# A nanobody against an ABM domain protein from Listeria grayi

The starting design is a nanobody that lies across the helices and strands of an ABM domain-containing protein from Listeria grayi. All structures and changes in binding described here are computed, and none has been checked by measurement.

Target: MDAVFGLLTNFHTKPEDQEKLAEILLRAAEALEDYQTCLQYQVILNANDREVVSVLEVWTDKGHHEASLENPATVEAINEARSLILSVERQKEFDFIGGKGI

Starting nanobody: QVQLVESGGGLVQAGASLRLSCAASGSISSVRIFFIGWYRQAPGKQRELVAAIVVGIDKINYADSVKGRFTISRDRAKNMVYLQMNSLKPEDTAVYYCNFFYARGSLLSLSWGQGTQVTVSS

Co-folded model of the target and the binder:
Amino acid sequence: MDAVFGLLTNFHTKPEDQEKLAEILLRAAEALEDYQTCLQYQVILNANDREVVSVLEVWTDKGHHEASLENPATVEAINEARSLILSVERQKEFDFIGGKGI
Amino acid sequence: QVQLVESGGGLVQAGASLRLSCAASGSISSVRIFFIGWYRQAPGKQRELVAAIVVGIDKINYADSVKGRFTISRDRAKNMVYLQMNSLKPEDTAVYYCNFFYARGSLLSLSWGQGTQVTVSS
Repeated sequence: MDAVFGLLTNFHTKPEDQEKLAEILLRAAEALEDYQTCLQYQVILNANDREVVSVLEVWTDKGHHEASLENPATVEAINEARSLILSVERQKEFDFIGGKGI
Repeated sequence: QVQLVESGGGLVQAGASLRLSCAASGSISSVRIFFIGWYRQAPGKQRELVAAIVVGIDKINYADSVKGRFTISRDRAKNMVYLQMNSLKPEDTAVYYCNFFYARGSLLSLSWGQGTQVTVSS
């Protein structure tokens, strides 16, 4: 059974930057629409924490995710977002073994 | 796993020059660096970006307040980053921080140094 690669990233921001960061990440998600190896890229706001924007990613394998970090659109999104990111916290890798919507 | 140590700060008179250094160590060869920056924070103010190397597109950015006076540079062989600060003004007084934004495999990280104080007297 081949599990697929999952990644949860929590970006800490100032409260006033949460929406801006989310917008940048949603544009990064749009740039991935043609990537068949990216199965999910979901931008998540926590109703109880105005200082966090989270991204849940699912990829066919870890190697494709690592390679995508060289994509110019991804690099530009990272550089645009950098000034809004205070820290990257509780980043976790997962084996995504199935479920509804994948 | 990337550690940063700043040095080169001090007390100088207006008009003087200083060169800040940032020594990077640790697992540098195993990471992909996206962004290298110098930030500063004056008392009672927010930390602000001063100069940056955007590694993925080989672009250098400067804050308007330092453009033409400050130069960021990198020595990849020595794992050093520099900020040459010329024509210093009292408003340049701050703690200066070096920052790397990078990936280890799929995992993103921010590394900050401890900071180095620059004080410019009039």

Numbering runs sequentially along each chain, rather than by an antibody scheme. The binder's CDR1 and CDR2 rest on the helices, with Arg32 against target Glu70, Phe34 against Leu69 and Ile78, and Val54 against Asn79. CDR3 extends onto the strands, while target Arg82 is surrounded by binder Phe35, Tyr39, Asn99, Phe101 and Leu110. Each mutant is compared with its parent, the best design up to that point.

## CDR3 and the strand edge

With binder Ser106 to Asn, affinity will probably decrease. The serine packs against target Phe5 and His65 and hydrogen-bonds to the histidine, whereas the mutant cannot be placed reliably. The longer amide may fit that bond's geometry poorly.

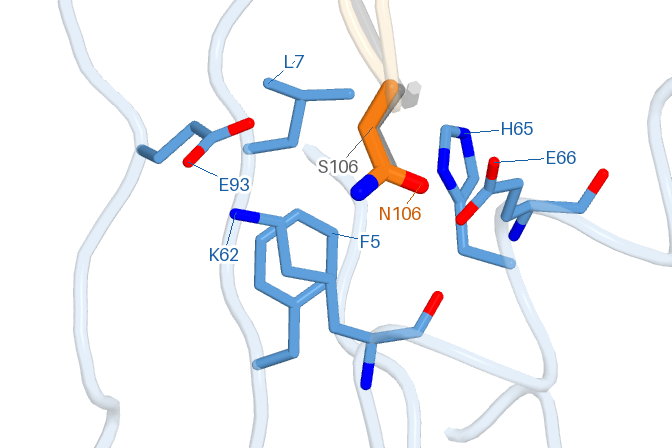
Ser106 to Asn near target Phe5 and His65, with the old side chain gray, the new one orange and target residues blue. These views use one predicted model apiece and draw its polar contacts as dashes; the text goes by what most predictions agree on, which may be fewer bonds.

The mutant carrying Ala103 to Pro, Gly105 to Glu and Leu108 to His is predicted to fall far short of the parent. Its pose is uncertain. The alanine and glycine only graze the target, but Leu108 packs on target Phe11 and Val88 and makes a backbone hydrogen bond to Gln91. A polar ring there is one suspect, though proline could also distort the loop.

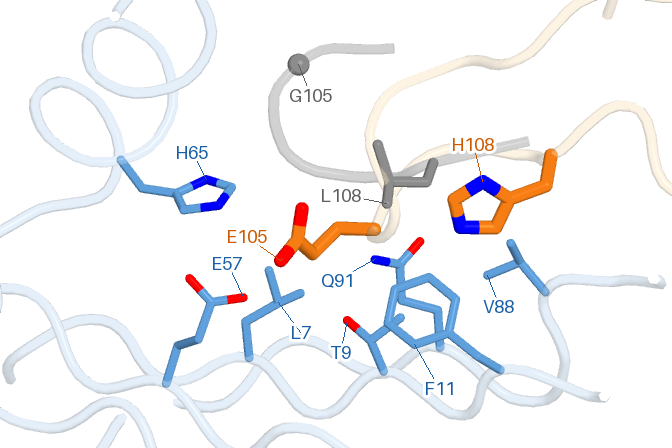
Leu108 to His and Gly105 to Glu, laid onto the parent's pose, with target Phe11, His65 and Val88.

The Leu110 to Arg mutant shows much weaker predicted binding. Leucine lies against target Arg82, Ile85 and Ser87, and no dependable pose emerges with arginine. A positive charge beside Arg82 and a hydrophobic isoleucine is presumably unwelcome.

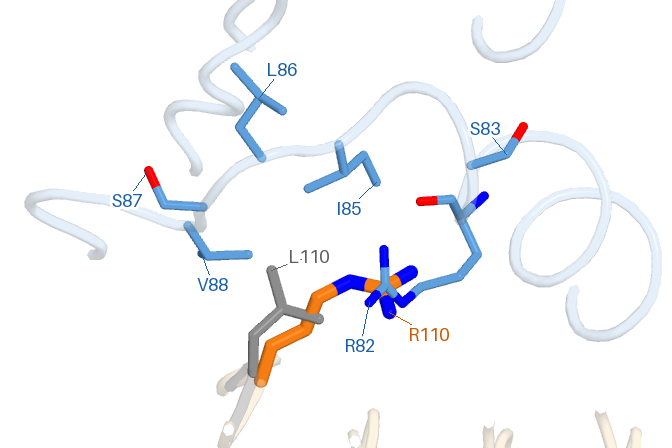
Leu110 to Arg, laid onto the parent's pose, beside target Arg82, Ile85 and Ser87.

With Gly56 to Asn in CDR2 and Ala103 to Val, affinity will probably drop sharply. The original residues merely brush target Val75 and Leu69, respectively, and the mutant has no clear placement. Such slight contacts do not explain the result.

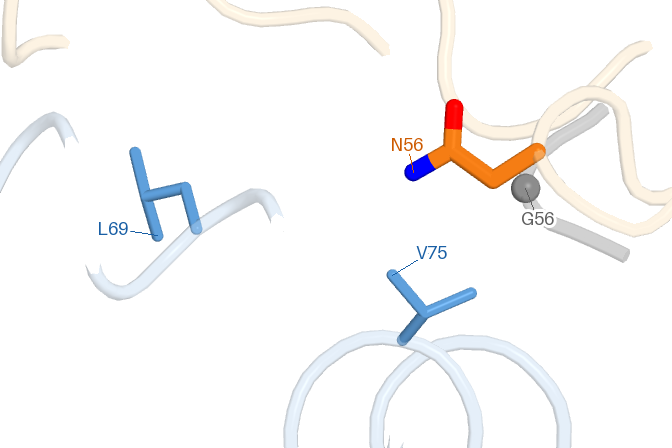
Gly56 to Asn near target Leu69 and Val75.

The binder carrying Val31 to Ile and Leu110 to Met is predicted to outperform the parent, and both replacements are kept. Neither residue at 31 steadily touches the target. Methionine retains the packing on target Arg82 and Ile85 but gives up Ser87. A flexible, uncharged chain seems acceptable here, although the source of the gain is unclear.

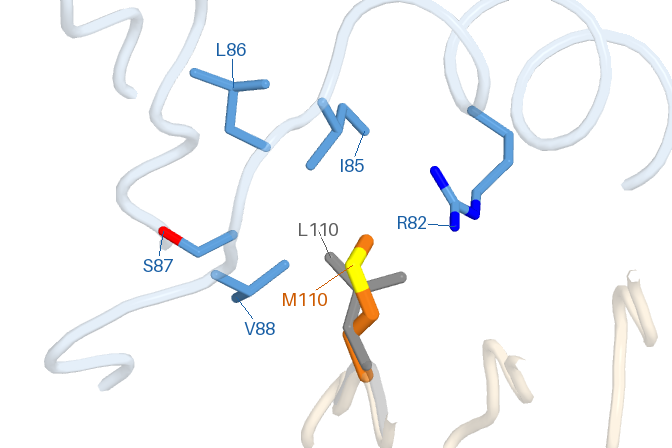
Leu110 to Met beside target Arg82, Ile85 and Ser87.

The mutant with Phe101 to Tyr and Leu108 to Phe shows greatly reduced predicted binding. Phe101 normally nestles among target Ile78, Arg82, Ile85 and Val88, with Leu108 nearby on Phe11 and Val88. The new pose is unresolved; an added hydroxyl or a bulkier ring could each upset this largely hydrophobic cluster.

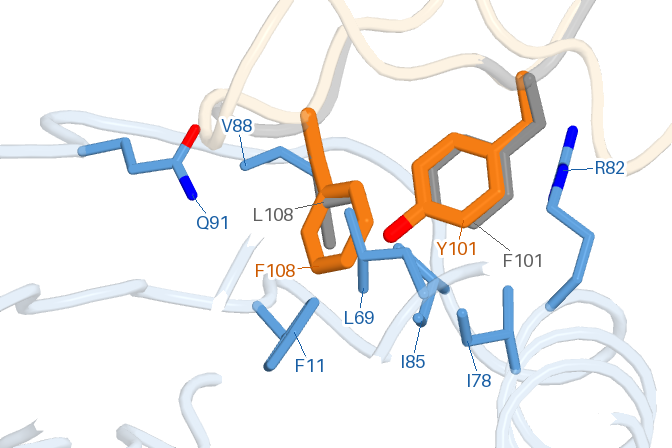
Phe101 to Tyr and Leu108 to Phe among target Phe11, Ile78, Ile85 and Val88.

Given Gly105 to Ser and Leu108 to Ala, affinity will probably fall steeply. The model again finds no trustworthy arrangement. Alanine is likely too short to reach target Phe11 and Val88, and the loop may also need glycine's backbone freedom.

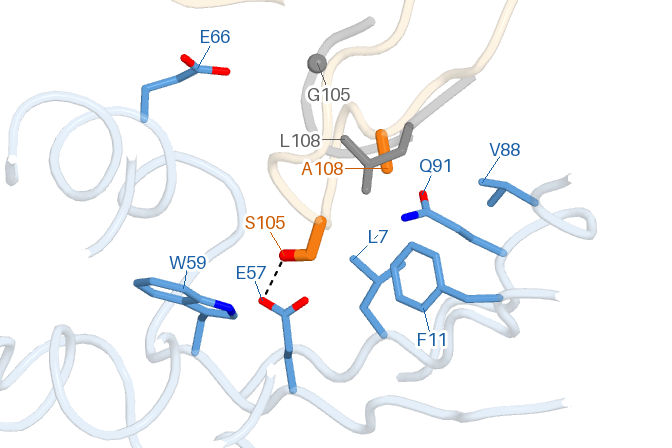
Leu108 to Ala and Gly105 to Ser near target Phe11, Glu66 and Val88.

## The helix bearing Asn79 and Arg82

The binder carrying Phe35 to Ser and Val54 to Thr is expected to surpass the parent, and it takes over. Threonine keeps valine's packing on target Asn79 and adds a hydrogen bond, while serine only skims Arg82, where the ring used to lie. Binder Tyr39 and Asn99 lose their bonds to Arg82, and Gln46 trades its bond to target Lys14 for packing. The threonine hydroxyl is a plausible benefit, but it is not tested alone.

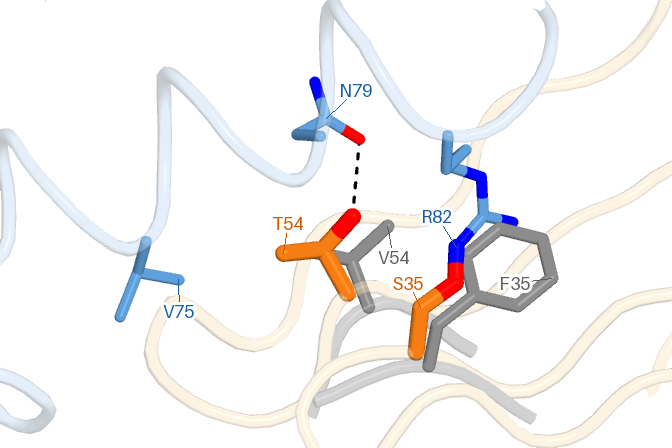
Val54 to Thr and Phe35 to Ser with target Val75, Asn79 and Arg82.

The mutant with Phe34 to Leu, Val55 to Pro and Lys59 to Glu shows improved predicted binding and becomes the parent. Leu34 holds target Ile78 but releases Leu69. Position 55 still lacks steady contact, and 59 still just grazes Asn79. Elsewhere, binder Thr54 gains a hydrogen bond to Arg82 and Gln46 recovers its bond to Lys14, so the benefit may be indirect.

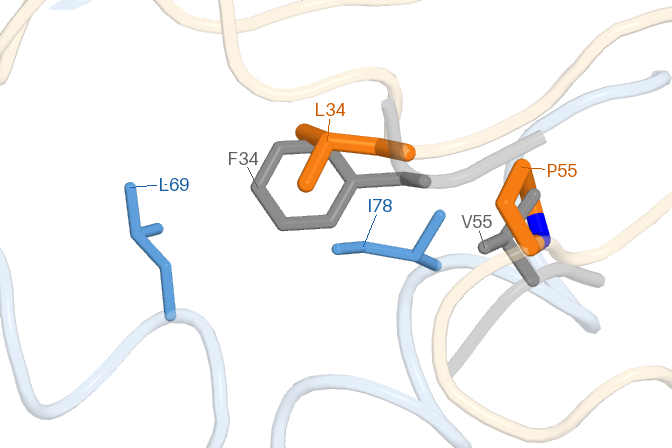
Phe34 to Leu and Val55 to Pro, with target Leu69 and Ile78.

With Ser35 to Ala and Thr54 to Val, affinity will probably decline. In this parent, Ser35 hydrogen-bonds to target Arg82, and Thr54 to both Asn79 and Arg82. Removing the hydroxyls erases those bonds, leaving valine packed on Asn79, and binder Ala52 loses contact with Arg82. This stretch of helix appears to prefer small polar partners.

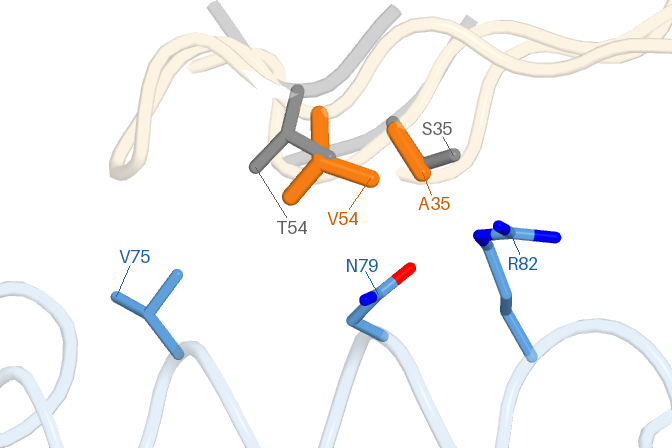
Thr54 to Val and Ser35 to Ala beside target Asn79 and Arg82.

## Around Glu66 and Glu70

The binder carrying Arg32 to Lys and Ser106 to Tyr is predicted to underperform the parent. Lysine preserves the salt bridge to target Glu70. Tyrosine loses serine's hydrogen bond to His65 but reaches Leu7 and bonds to Lys62 and Glu93, while binder Leu107 slips off Glu93. The broader contact brings no net reward, perhaps because the His65 bond matters more.

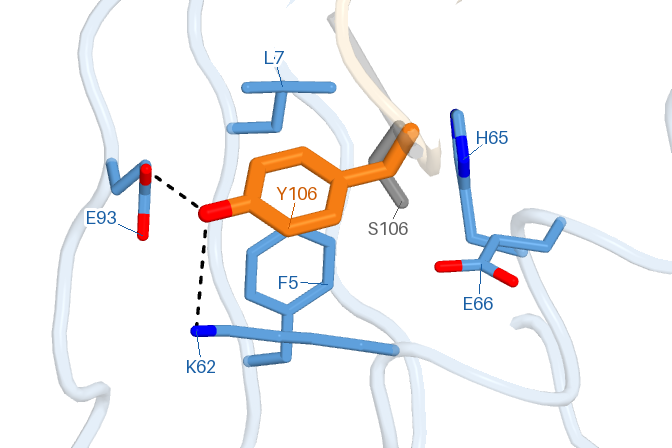
Ser106 to Tyr among target Leu7, Lys62, His65 and Glu93.

The mutant with Arg32 to Tyr and Glu59 to Ser shows reduced predicted binding. Tyrosine leans on target Glu70 but cannot form a salt bridge, and serine, like the glutamate, scarcely meets Asn79. Binder Leu34 leaves Ile78, although some packing is gained elsewhere. The missing charge pair is the likeliest cost.

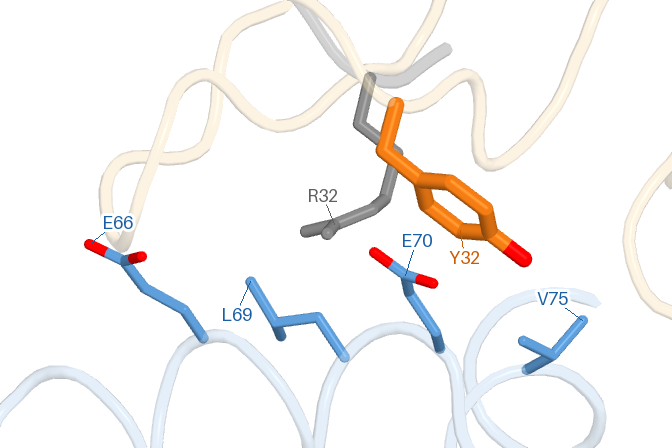
Arg32 to Tyr near target Glu66, Leu69 and Glu70.

With Gly56 to Leu, affinity will probably increase, and this replacement is carried forward. Glycine makes no lasting contact, whereas leucine packs against target Glu70. Hydrogen bonds also appear from binder Arg32 to the Glu66 backbone, Arg47 to the Ile85 backbone, and Glu59 to Asn79. Leucine may cover the glutamate's aliphatic stem and help seat the neighbouring loops. The earlier result with Asn56 and Val103 is thus unlikely to reflect a simple lack of room at 56.

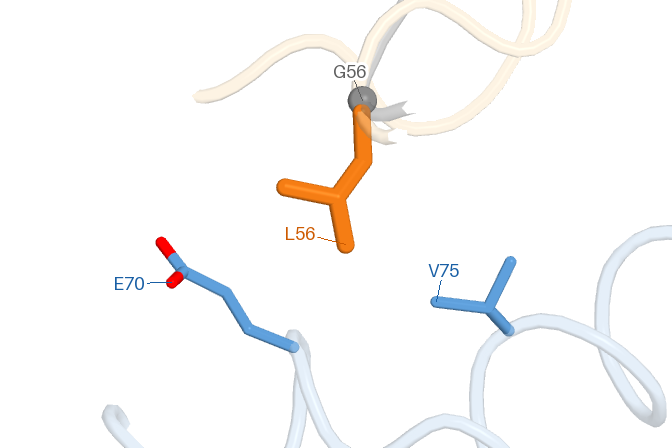
Gly56 to Leu with target Glu70 and Val75.

The binder carrying Gly105 to Asp is expected to trail the parent. Where glycine lightly touched target Glu66 and Leu69, aspartate sets a negative charge close to Glu66. The backbone bonds made by binder Arg32 and Arg47 disappear, as does Leu108's packing on Leu69. Repulsion probably contributes, and so may the loss of glycine's flexibility.

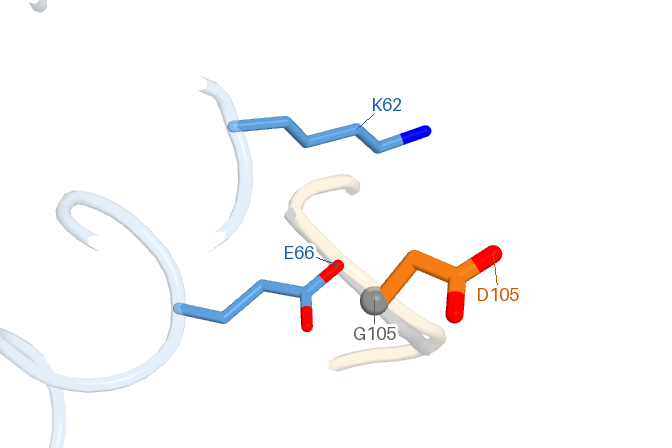
Gly105 to Asp near target Lys62 and Glu66.

## Across the binding face

The mutant with Ser106 to Gln, Leu107 to Phe and Leu108 to Asp shows far poorer predicted binding and has no convincing pose. In the parent, Ser106 bonds to target His65, Leu107 rests on Gln91 and Glu93, and Leu108 packs on Phe11 and Leu69. A carboxylate in that last, hydrophobic site looks costly, though any of the replacements could contribute.

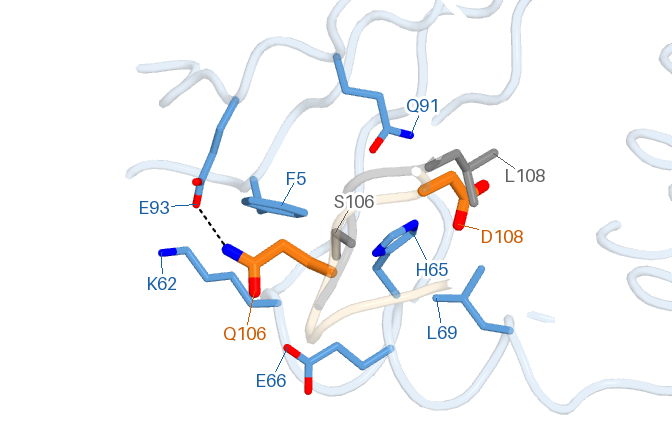
Ser106 to Gln and Leu108 to Asp with target His65, Leu69 and Gln91.

With Thr54 to Pro and Phe101 to Tyr, affinity will probably decrease greatly. Proline forfeits the hydrogen bonds to target Asn79 and Arg82 and only brushes Val75. Tyrosine keeps Ile78 but exchanges Ile85 for Arg82. Framework bonds from binder Tyr39, Gln46 and Arg47 are also lost, suggesting a wider shift in how the nanobody sits.

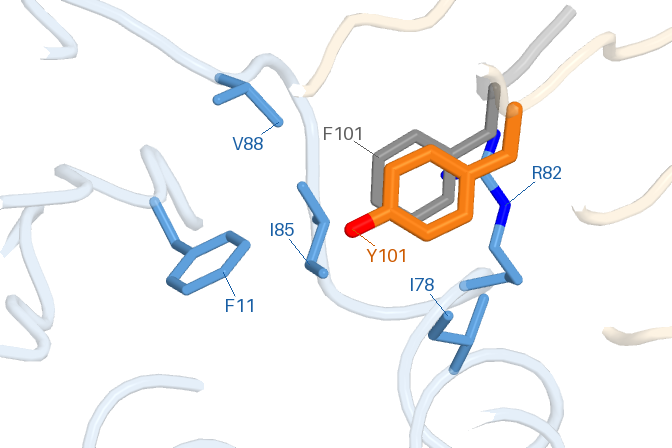
Phe101 to Tyr among target Ile78, Arg82 and Ile85.

The binder carrying Arg32 to Pro is predicted to bind much more weakly than the parent. The salt bridge to target Glu70 and the bond to the Glu66 backbone both vanish, and proline finds no stable contact in their place. Its ring may also bend CDR1 unfavorably.

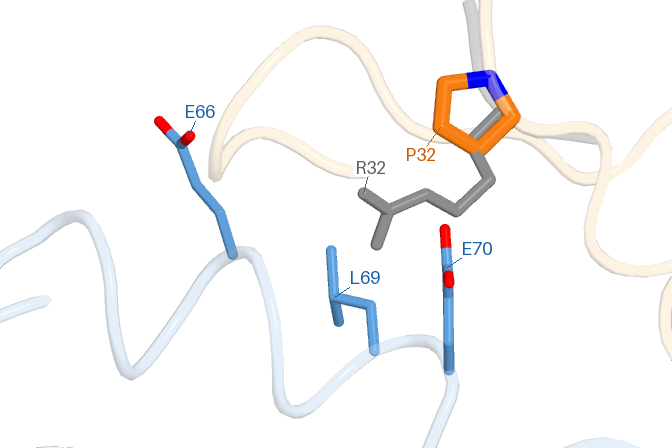
Arg32 to Pro near target Glu66, Leu69 and Glu70.

## The assembled interface

The best design is the Gly56 to Leu mutant, which also inherits Ile31, Leu34, Ser35, Thr54, Pro55, Glu59 and Met110. It has a confidently modelled interface and is predicted to bind far better than the starting nanobody.

Final nanobody: QVQLVESGGGLVQAGASLRLSCAASGSISSIRILSIGWYRQAPGKQRELVAAITPLIDEINYADSVKGRFTISRDRAKNMVYLQMNSLKPEDTAVYYCNFFYARGSLLSMSWGQGTQVTVSS

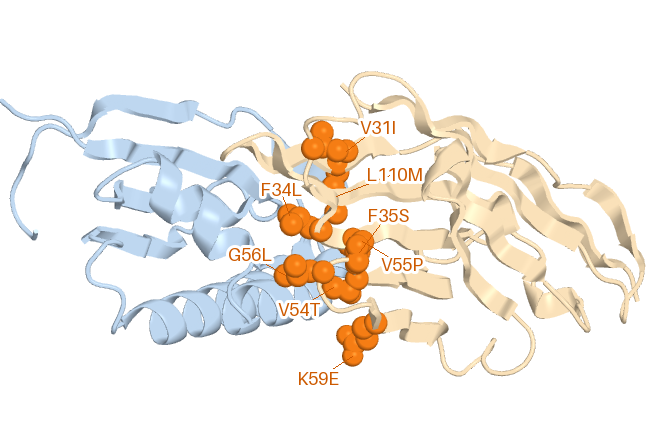
The final complex, with the target pale blue, the binder pale orange and side chains that differ from the start as orange spheres.

The predictions favor a binder that answers target Asn79 and Arg82 with hydrogen-bonding groups, particularly the small hydroxyls of Ser35 and Thr54, supported by Glu59 and Asn61. At target Glu70, they favor binder Arg32 for the salt bridge and Leu56 for packing. Target Ile78 and Ile85 take hydrophobic side chains from Leu34, Phe101 and Met110, while Phe11 and Leu69 take Leu108. Binder Ser106 suits target His65, and framework Tyr39, Arg47 and Trp112 bond to the target backbone at Arg82, Ile85 and Leu86.

The clearest things to avoid are arginine at binder position 110, proline at 32, aspartate at 105 and asparagine at 106, each disfavored on its own. Every mutant that replaces Phe101 or Leu108 is also predicted to bind far worse, so both are worth keeping, although neither was changed in isolation.